The target is regulatory protein GemA from Bacteroidales.

Target sequence: MAKTNSYSRFWTLLAKMPCSDRDGLKLQLVSSFTNGRTDSLREMTLSEYNSMIREMEKQTGSSRPVSYEVLKKKRSAVLHQMQLMGIDTANWAAVDNFCLGVRIAGKKFRELSADDLDAVLLRIRSIRQKDMQKAKKELN

Starting minibinder sequence: SKEHARKLASLGKSLKGLKKIEKTVEKLIKNGTLEALNQGYLVYKIFISDVKRMVNDILPGDEAKKLVQKLDPVQIKIMDGYLARKKELEAMQ

A model of the two together, with the target as the first chain:
């Protein structure tokens, strides 16, 4: 099992996360990424540790001011899904009206955080799936 | 191949772990403090992201798509439950 001499990247990322019980969060994360095998960083495989770090990096970008590139990618993904729904994404009023919906985000598009964008994307996927199911059942 | 079989077994274990985390968050939605709920949901968000990555990396494209489509309704249910309960608990403070 390959180990690092320090787990400094983990602790740096953990310190950036919004939590009230940082020690408990560490135990929960390590246990989750080892499928309940351990709660000790030292007992993680390198593959488990690297997967955990990768996902923590994604989340810390979402939990504080994210890099411009991450936010740009999330915005583009949401706009693309809006286009697939038939929303005119060249019309910012149409985009904002959709996002202002209480069931969508309750905010204008440019006010959406990275977490908000992830939630909106998931909701759009659900709406599209329901629309497909409704179209299949329209005669019945 | 033996390597593909190991990846499938690992994915299976992660899917079981995901179900455990889902149950934990559902309990926190019902009976948790705001702090415990926020933390449990954070762990869930981090972990389901990795599970979806594993699904897309390990399964052929159409099988990966079908599995994600099964995971998404549960994720939406948990997200909606979390957001509603968080708002309720914040109003109580």
């Amino acid at each position: 099992m390959a180990k690092t001499n320090s787990y400094s990247r983990f602790w740096t990322l953990l310190a950036k996360m919004p939590c009230s019980d940082r020690d408990g969060l560490k135990l929960q994360l390590v246990s989750s990424f080892t499928n309940g095998r351990t709660d000790s960083l030292r007992e993680m495989t390198l593959s488990e540790y690297n997967s955990m770090i990768r996902e923590m990096e994604k989340q810390t970008g979402s939990s504080r001011p994210v890099s411009y590139e991450v936010l740009k990618k999330k915005r583009s993904a949401v706009l693309h899904q809006m286009q697939l729904m038939g929303i005119d994404t060249a019309n910012w009023a149409a985009v904002d009206n959709f996002c202002l919906g209480v069931r969508i985000a309750g905010k204008k598009f440019r006010e959406l955080s990275a977490d908000d964008l992830d939630a909106v994307l998931l909701r759009i996927r659900s709406i599209r799936q329901k629309d497909m199911q409704k179209a299949k059942k329209e005669l019945n | 191949s033996k390597e593909h079989a190991r990846k499938l077994a690992s994915l299976g274990k992660s899917l079981k772990g995901l179900k455990k985390i889902e149950k934990t968050v559902e309990k926190l939605i019902k009976n948790g403090t705001l702090e415990a709920l926020n933390q449990g949901y954070l762990v869930y968000k981090i972990f389901i992201s990795d599970v979806k990555r594993m699904v897309n990396d390990i399964l052929p494209g159409d099988e990966a798509k079908k599995l994600v489509q099964k995971l998404d309704p549960v994720q939406i249910k948990i997200m909606d439950g979390y957001l509603a309960r968080k708002k309720e608990l914040e109003a109580m403070q």

Every structure and binding effect described here is computed rather than measured.

## F47M

The starting sequence is our first working design. We change F to M at binder position 47, where the helix 2 phenylalanine rests against target S32 and F33. Predicted binding worsens. The variant has no reliable modelled placement, but flexible methionine probably fits this patch less well than a flat ring. F47 stays.

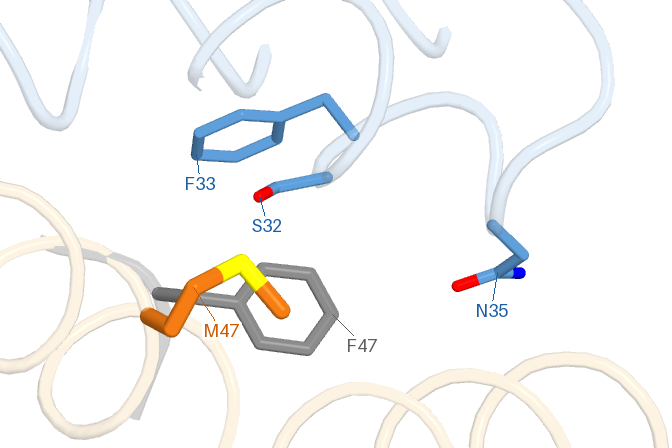
F47M, with the old side chain in gray, the new one in orange and target S32, F33 and N35 in blue. Only one of the repeated predictions is pictured each time, with dashes for its possible hydrogen bonds; only those that persist from model to model count as bonds in the text.

## R53L

Next comes R to L at position 53 in helix 2, where arginine lies against the similarly charged target R54. Scoring R53L suggests poorer binding, so R53 remains. The new contacts are uncertain; leucine removes a possible repulsion but may suit these charged surroundings poorly.

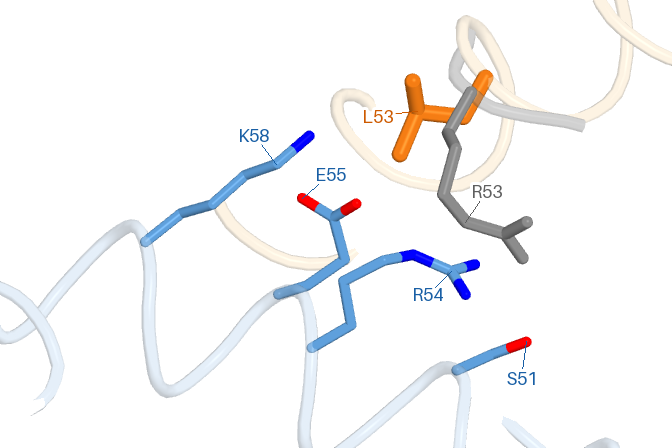
R53L beside target S51, R54, E55 and K58.

## E35P

We substitute E to P at position 35, where the glutamate meets target loop residue S20. This variant's affinity is estimated to be higher than the working design's, and P35 is carried forward. Proline only grazes S20, while binder K52 loses its like-charge proximity to target R125 and binder M79 leaves target A119. Proline may stabilize the beginning of helix 2, though the contacts offer no clear explanation.

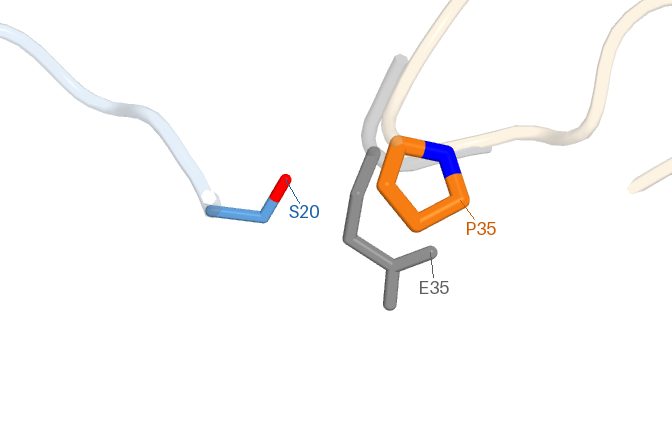
E35P near target S20.

## L42K and V43N

This variant combines L to K at position 42 with V to N at position 43, both in helix 2. Binder L42 contacts target M17, L25 and Q59, and V43 contacts target Q28. Following these substitutions, the target is expected to be bound far worse, so neither is kept. No dependable complex emerges. Polar groups probably fare badly against this partly hydrophobic surface, although the two effects cannot be separated.

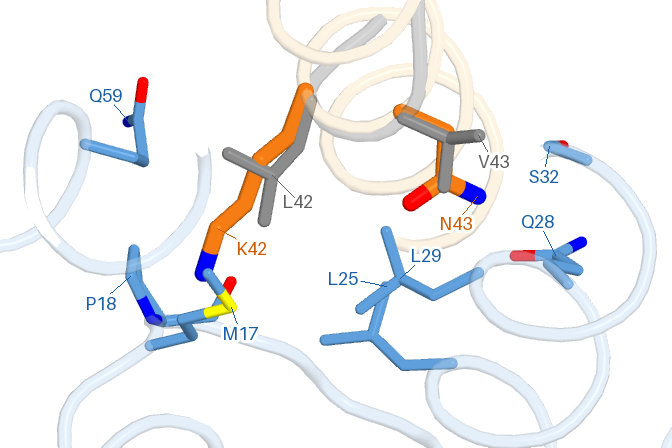
L42K and V43N overlaid on the earlier design's pose, near target M17, L25, Q28 and Q59.

## V43D

Here V to D at position 43 alone replaces the valine touching target Q28. Predicted binding strength seems far lower than for the working design, which keeps V43. The binder's placement is unresolved, but stripping water from a carboxylate at a packed site is likely costly.

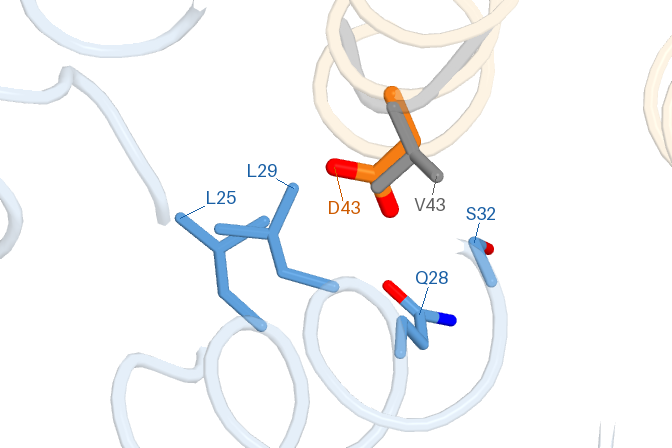
V43D overlaid on the earlier design's pose, with target L25, Q28, L29 and S32.

## D50H

We change D to H at position 50 in helix 2. The aspartate sits against target F33 and E55, putting negative charges close together. Modelled binding improves greatly, and H50 joins the working design. Histidine keeps both neighbours, while binder S49 gains a hydrogen bond to target K58 and binder R53 a salt bridge to target E55. A mostly neutral ring plausibly preserves packing while relieving repulsion.

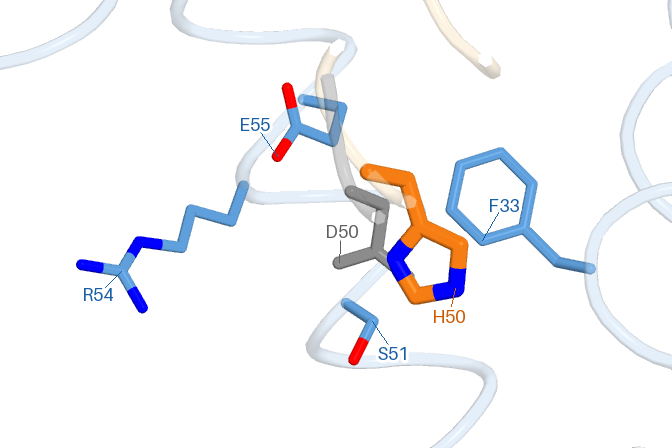
D50H among target F33, S51, R54 and E55.

## D80W

In helix 3, D to W at position 80 replaces an aspartate that forms salt bridges with target R103 and R123. Scoring D80W suggests much poorer binding, so D80 stays. No trustworthy bound arrangement is found. Tryptophan cannot supply the negative charge, and its bulk may also crowd the site.

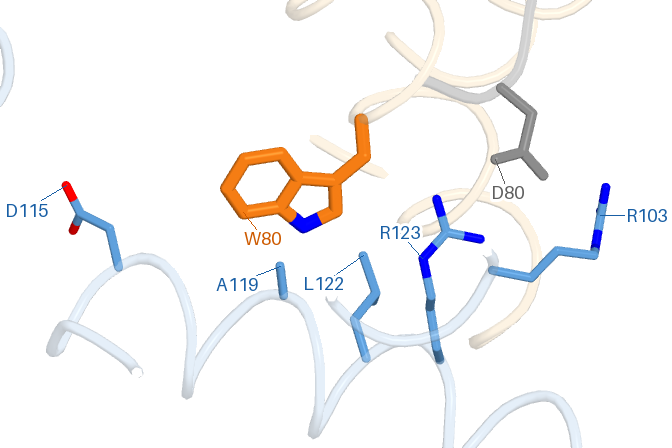
D80W overlaid on the earlier design's pose, near target R103, A119, L122 and R123.

## I46D and F47L

We pair I to D at position 46 with F to L at position 47. Binder I46 nestles among target M17, L29, F33 and Q59, while F47 meets target S32 and F33. Affinity is estimated to be far below the working design's, and both substitutions are dropped. The new geometry is uncertain. A charge in a hydrophobic patch is a likely cause, but losing the aromatic ring may contribute.

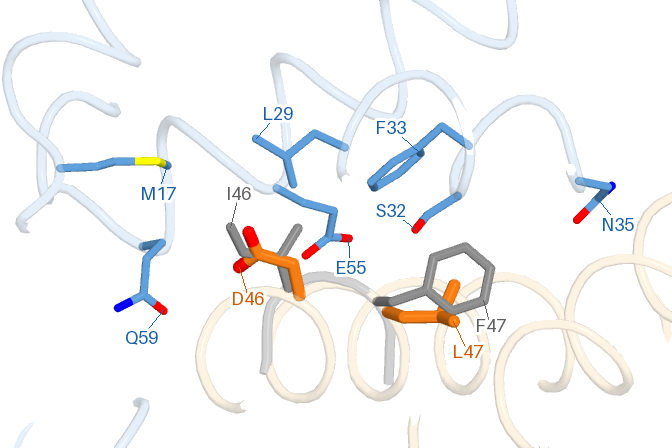
I46D and F47L overlaid on the earlier design's pose, near target M17, L29, S32, F33 and Q59.

## L42F and K45I

This variant has L to F at position 42 and K to I at position 45. The leucine currently touches target M17 and L25, and the lysine target Q59. With these substitutions, the target is predicted to be bound less well, so neither is retained. F42 contacts target P18 instead, and I45 still meets Q59. Binder P35, N38 and Q39 gain contacts with the target loop around P18 and S20, which apparently cannot offset losing leucine's fit, lysine's charge, or both.

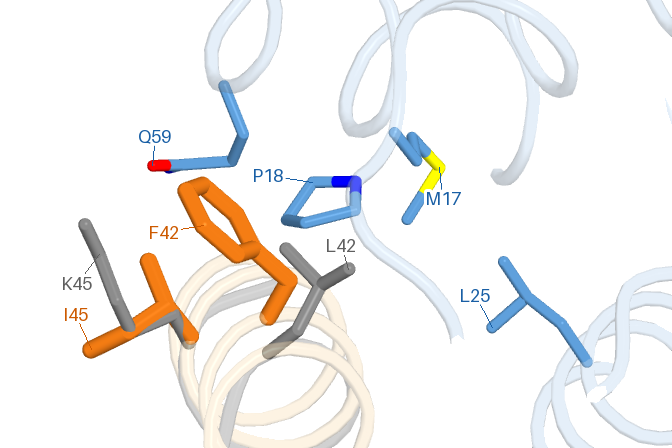
L42F and K45I with target M17, P18, L25 and Q59.

## K13A and G17T

In helix 1, we change K to A at position 13 and G to T at position 17. The lysine touches target N35; the glycine has no lasting partner. Computed binding strength seems higher than for the working design, which adopts both. A13 still meets N35, while T17 rests on target S32 and hydrogen bonds to N35. These added contacts may help, as may alanine's preference for helices, but neither substitution is tested alone.

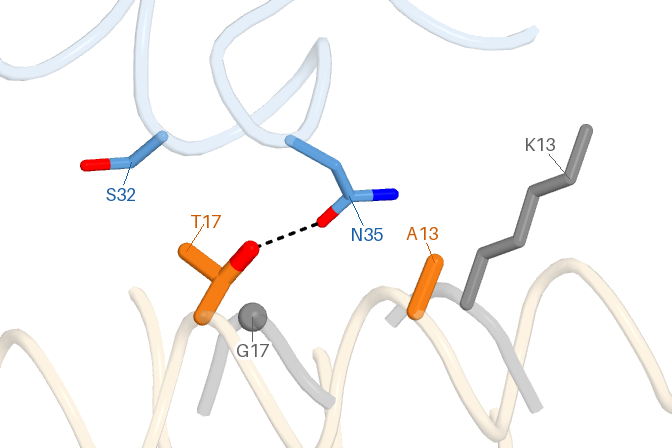
K13A and G17T beside target S32 and N35.

## V43N and R53T

Now V to N at position 43 accompanies R to T at position 53. The valine contacts target Q28, and the arginine pairs with target E55 while lying near the positive R54 and K58. Predicted binding worsens sharply, and both are rejected. With no reliable structure, we can only suspect lost nonpolar packing, the lost salt bridge, or both.

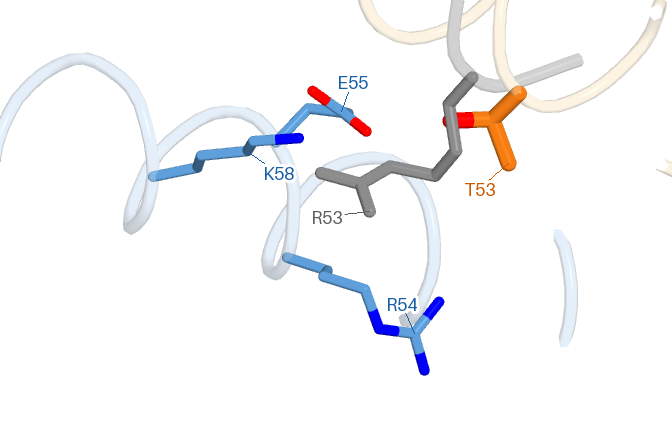
R53T with target R54, E55 and K58.

## T17N

We try T to N at position 17, where threonine engages target S32 and N35. Scoring T17N suggests essentially unchanged binding, so T17 stays. Asparagine hydrogen bonds to the S32 backbone and to N35, and also rests against N35, while binder L42 loses touch with target M17. Either small polar side chain appears to serve.

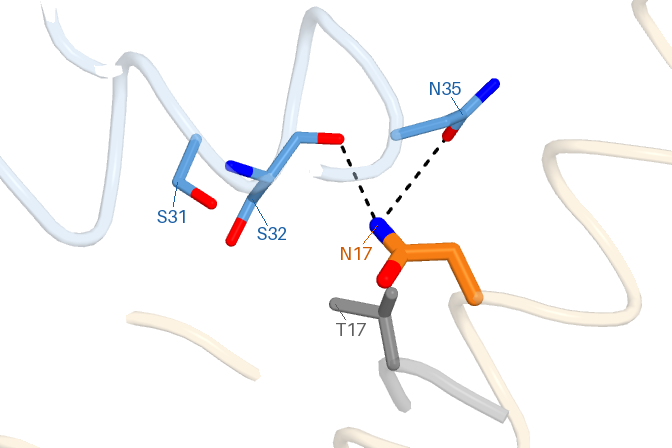
T17N near target S31, S32 and N35.

## L83E

In helix 3, L to E at position 83 replaces a leucine that just brushes target R123. The variant's affinity is estimated to be close to the working design's, and L83 remains. Glutamate finds no consistent partner, though binder I76 gains contact with R123. Position 83 is probably too peripheral for a complementary charge to matter.

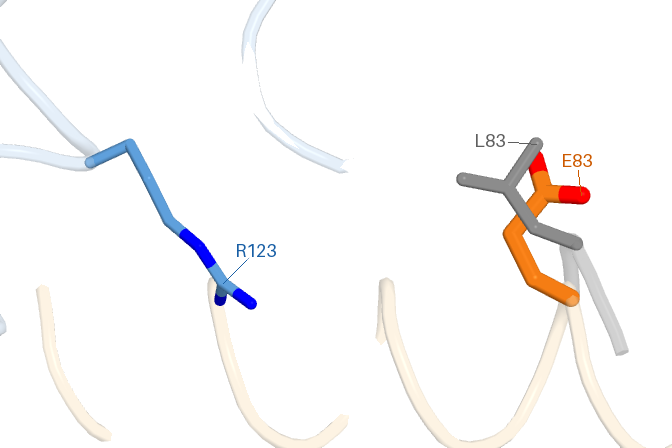
L83E near target R123.

## Q39Y and Q69T

We combine Q to Y at position 39 with Q to T at position 69. In helix 2, Q39 touches target D21 and L25 and hydrogen bonds to target Q28 and the D21 backbone; in helix 3, Q69 meets target Q129. After these substitutions, the target is expected to be bound worse, so both glutamines stay. Y39 spreads across target C19, G24, L25 and Q28 and bonds to the G24 backbone, while T69 still meets Q129. Broader packing may not replace the original hydrogen bonds, though T69 could share responsibility.

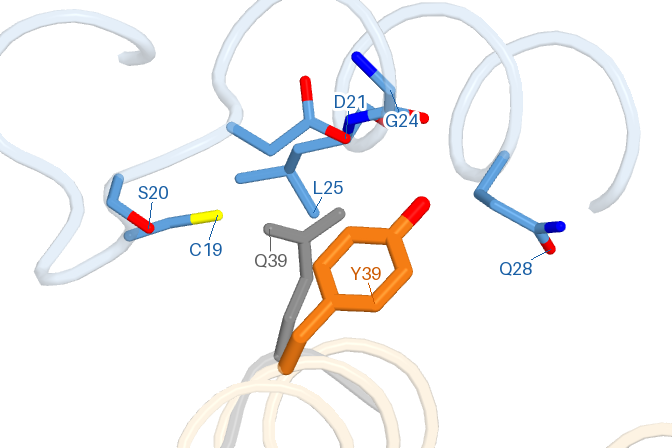
Q39Y among target C19, D21, G24, L25 and Q28.

## I21Q and M79L

This variant carries I to Q at position 21 in helix 1 and M to L at position 79 in helix 3. The isoleucine skims target S32, and the methionine now lies against target A119 and R123. Modelled binding strength seems higher, and both enter the working design. Q21 hydrogen bonds to S32, whereas L79 only grazes methionine's former partners. The new bond is a plausible explanation, but its contribution is not isolated.

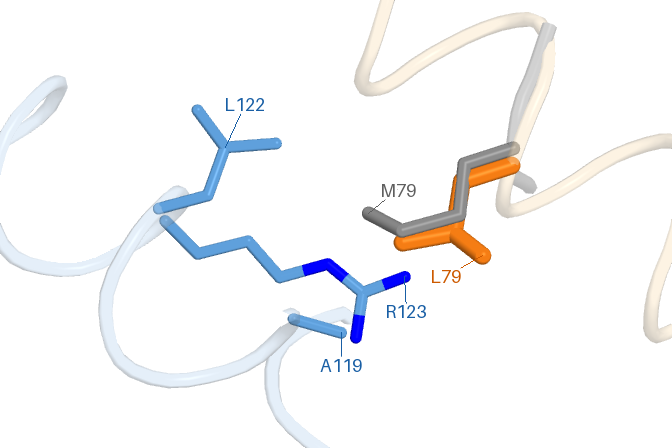
M79L beside target A119, L122 and R123.

## P35E and Q69E

We change P to E at position 35 and Q to E at position 69. The proline brushes target S20, and the glutamine contacts target Q129. Predicted binding holds, and the working design is unchanged. E35 also touches S20 lightly, while E69 has no persistent contact. The contacts do not explain why reversing E35P costs nothing apparent here.

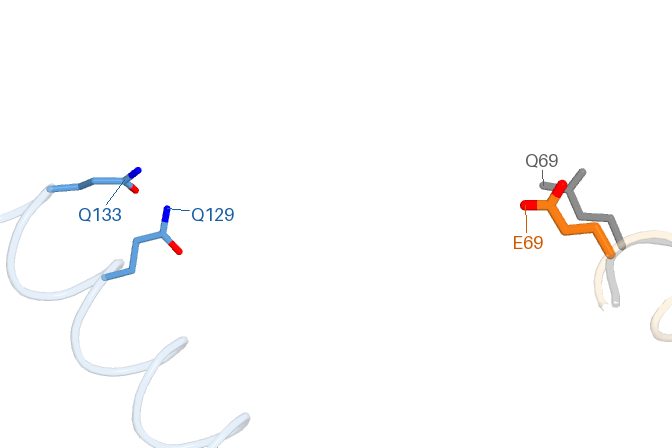
Q69E near target Q129 and Q133.

## What the predictions favor

The best design carries K13A, G17T, I21Q, E35P, D50H and M79L. It is predicted to bind far better than the start, through a confidently modelled interface.

Final sequence: SKEHARKLASLGASLKTLKKQEKTVEKLIKNGTLPALNQGYLVYKIFISHVKRMVNDILPGDEAKKLVQKLDPVQIKILDGYLARKKELEAMQ

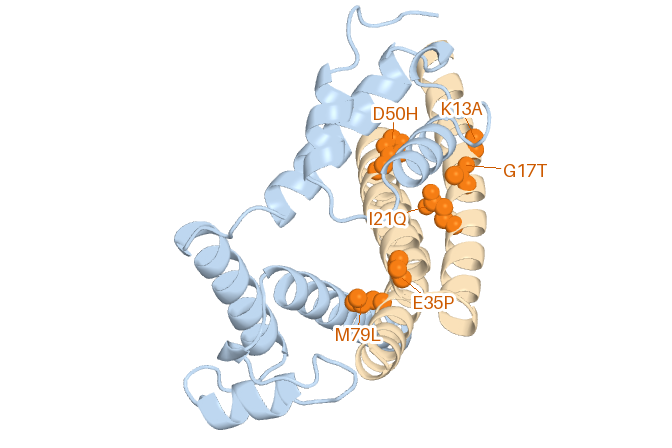
The final complex, with the target pale blue, the binder pale orange and side chains that differ from the start as orange spheres.

The predictions favor a nonpolar centre on binder helix 2: I46 against target M17, L29 and F33, aromatic F47 against target S32 and F33, and V43 against target Q28, with leucine retained at 42. Around it, they favor Q39 hydrogen bonding to target Q28, histidine rather than aspartate at 50, and S49 and R53 engaging target E55. Binder K45 pairs with target D115.

On helix 1, the favored design has a small polar residue at 17 and glutamine at 21, together reaching target S32 and N35. On helix 3, D72, Q75 and I76 surround target L122, and acidic D80 pairs with target R123.

The predictions argue against charged or polar replacements in the nonpolar centre, an acid facing target E55, and giving up the charges at binder positions 53 and 80. Extra contact alone is a poor guide: the variants with larger aromatics at 39 or 42 reach new target residues yet are predicted to bind worse.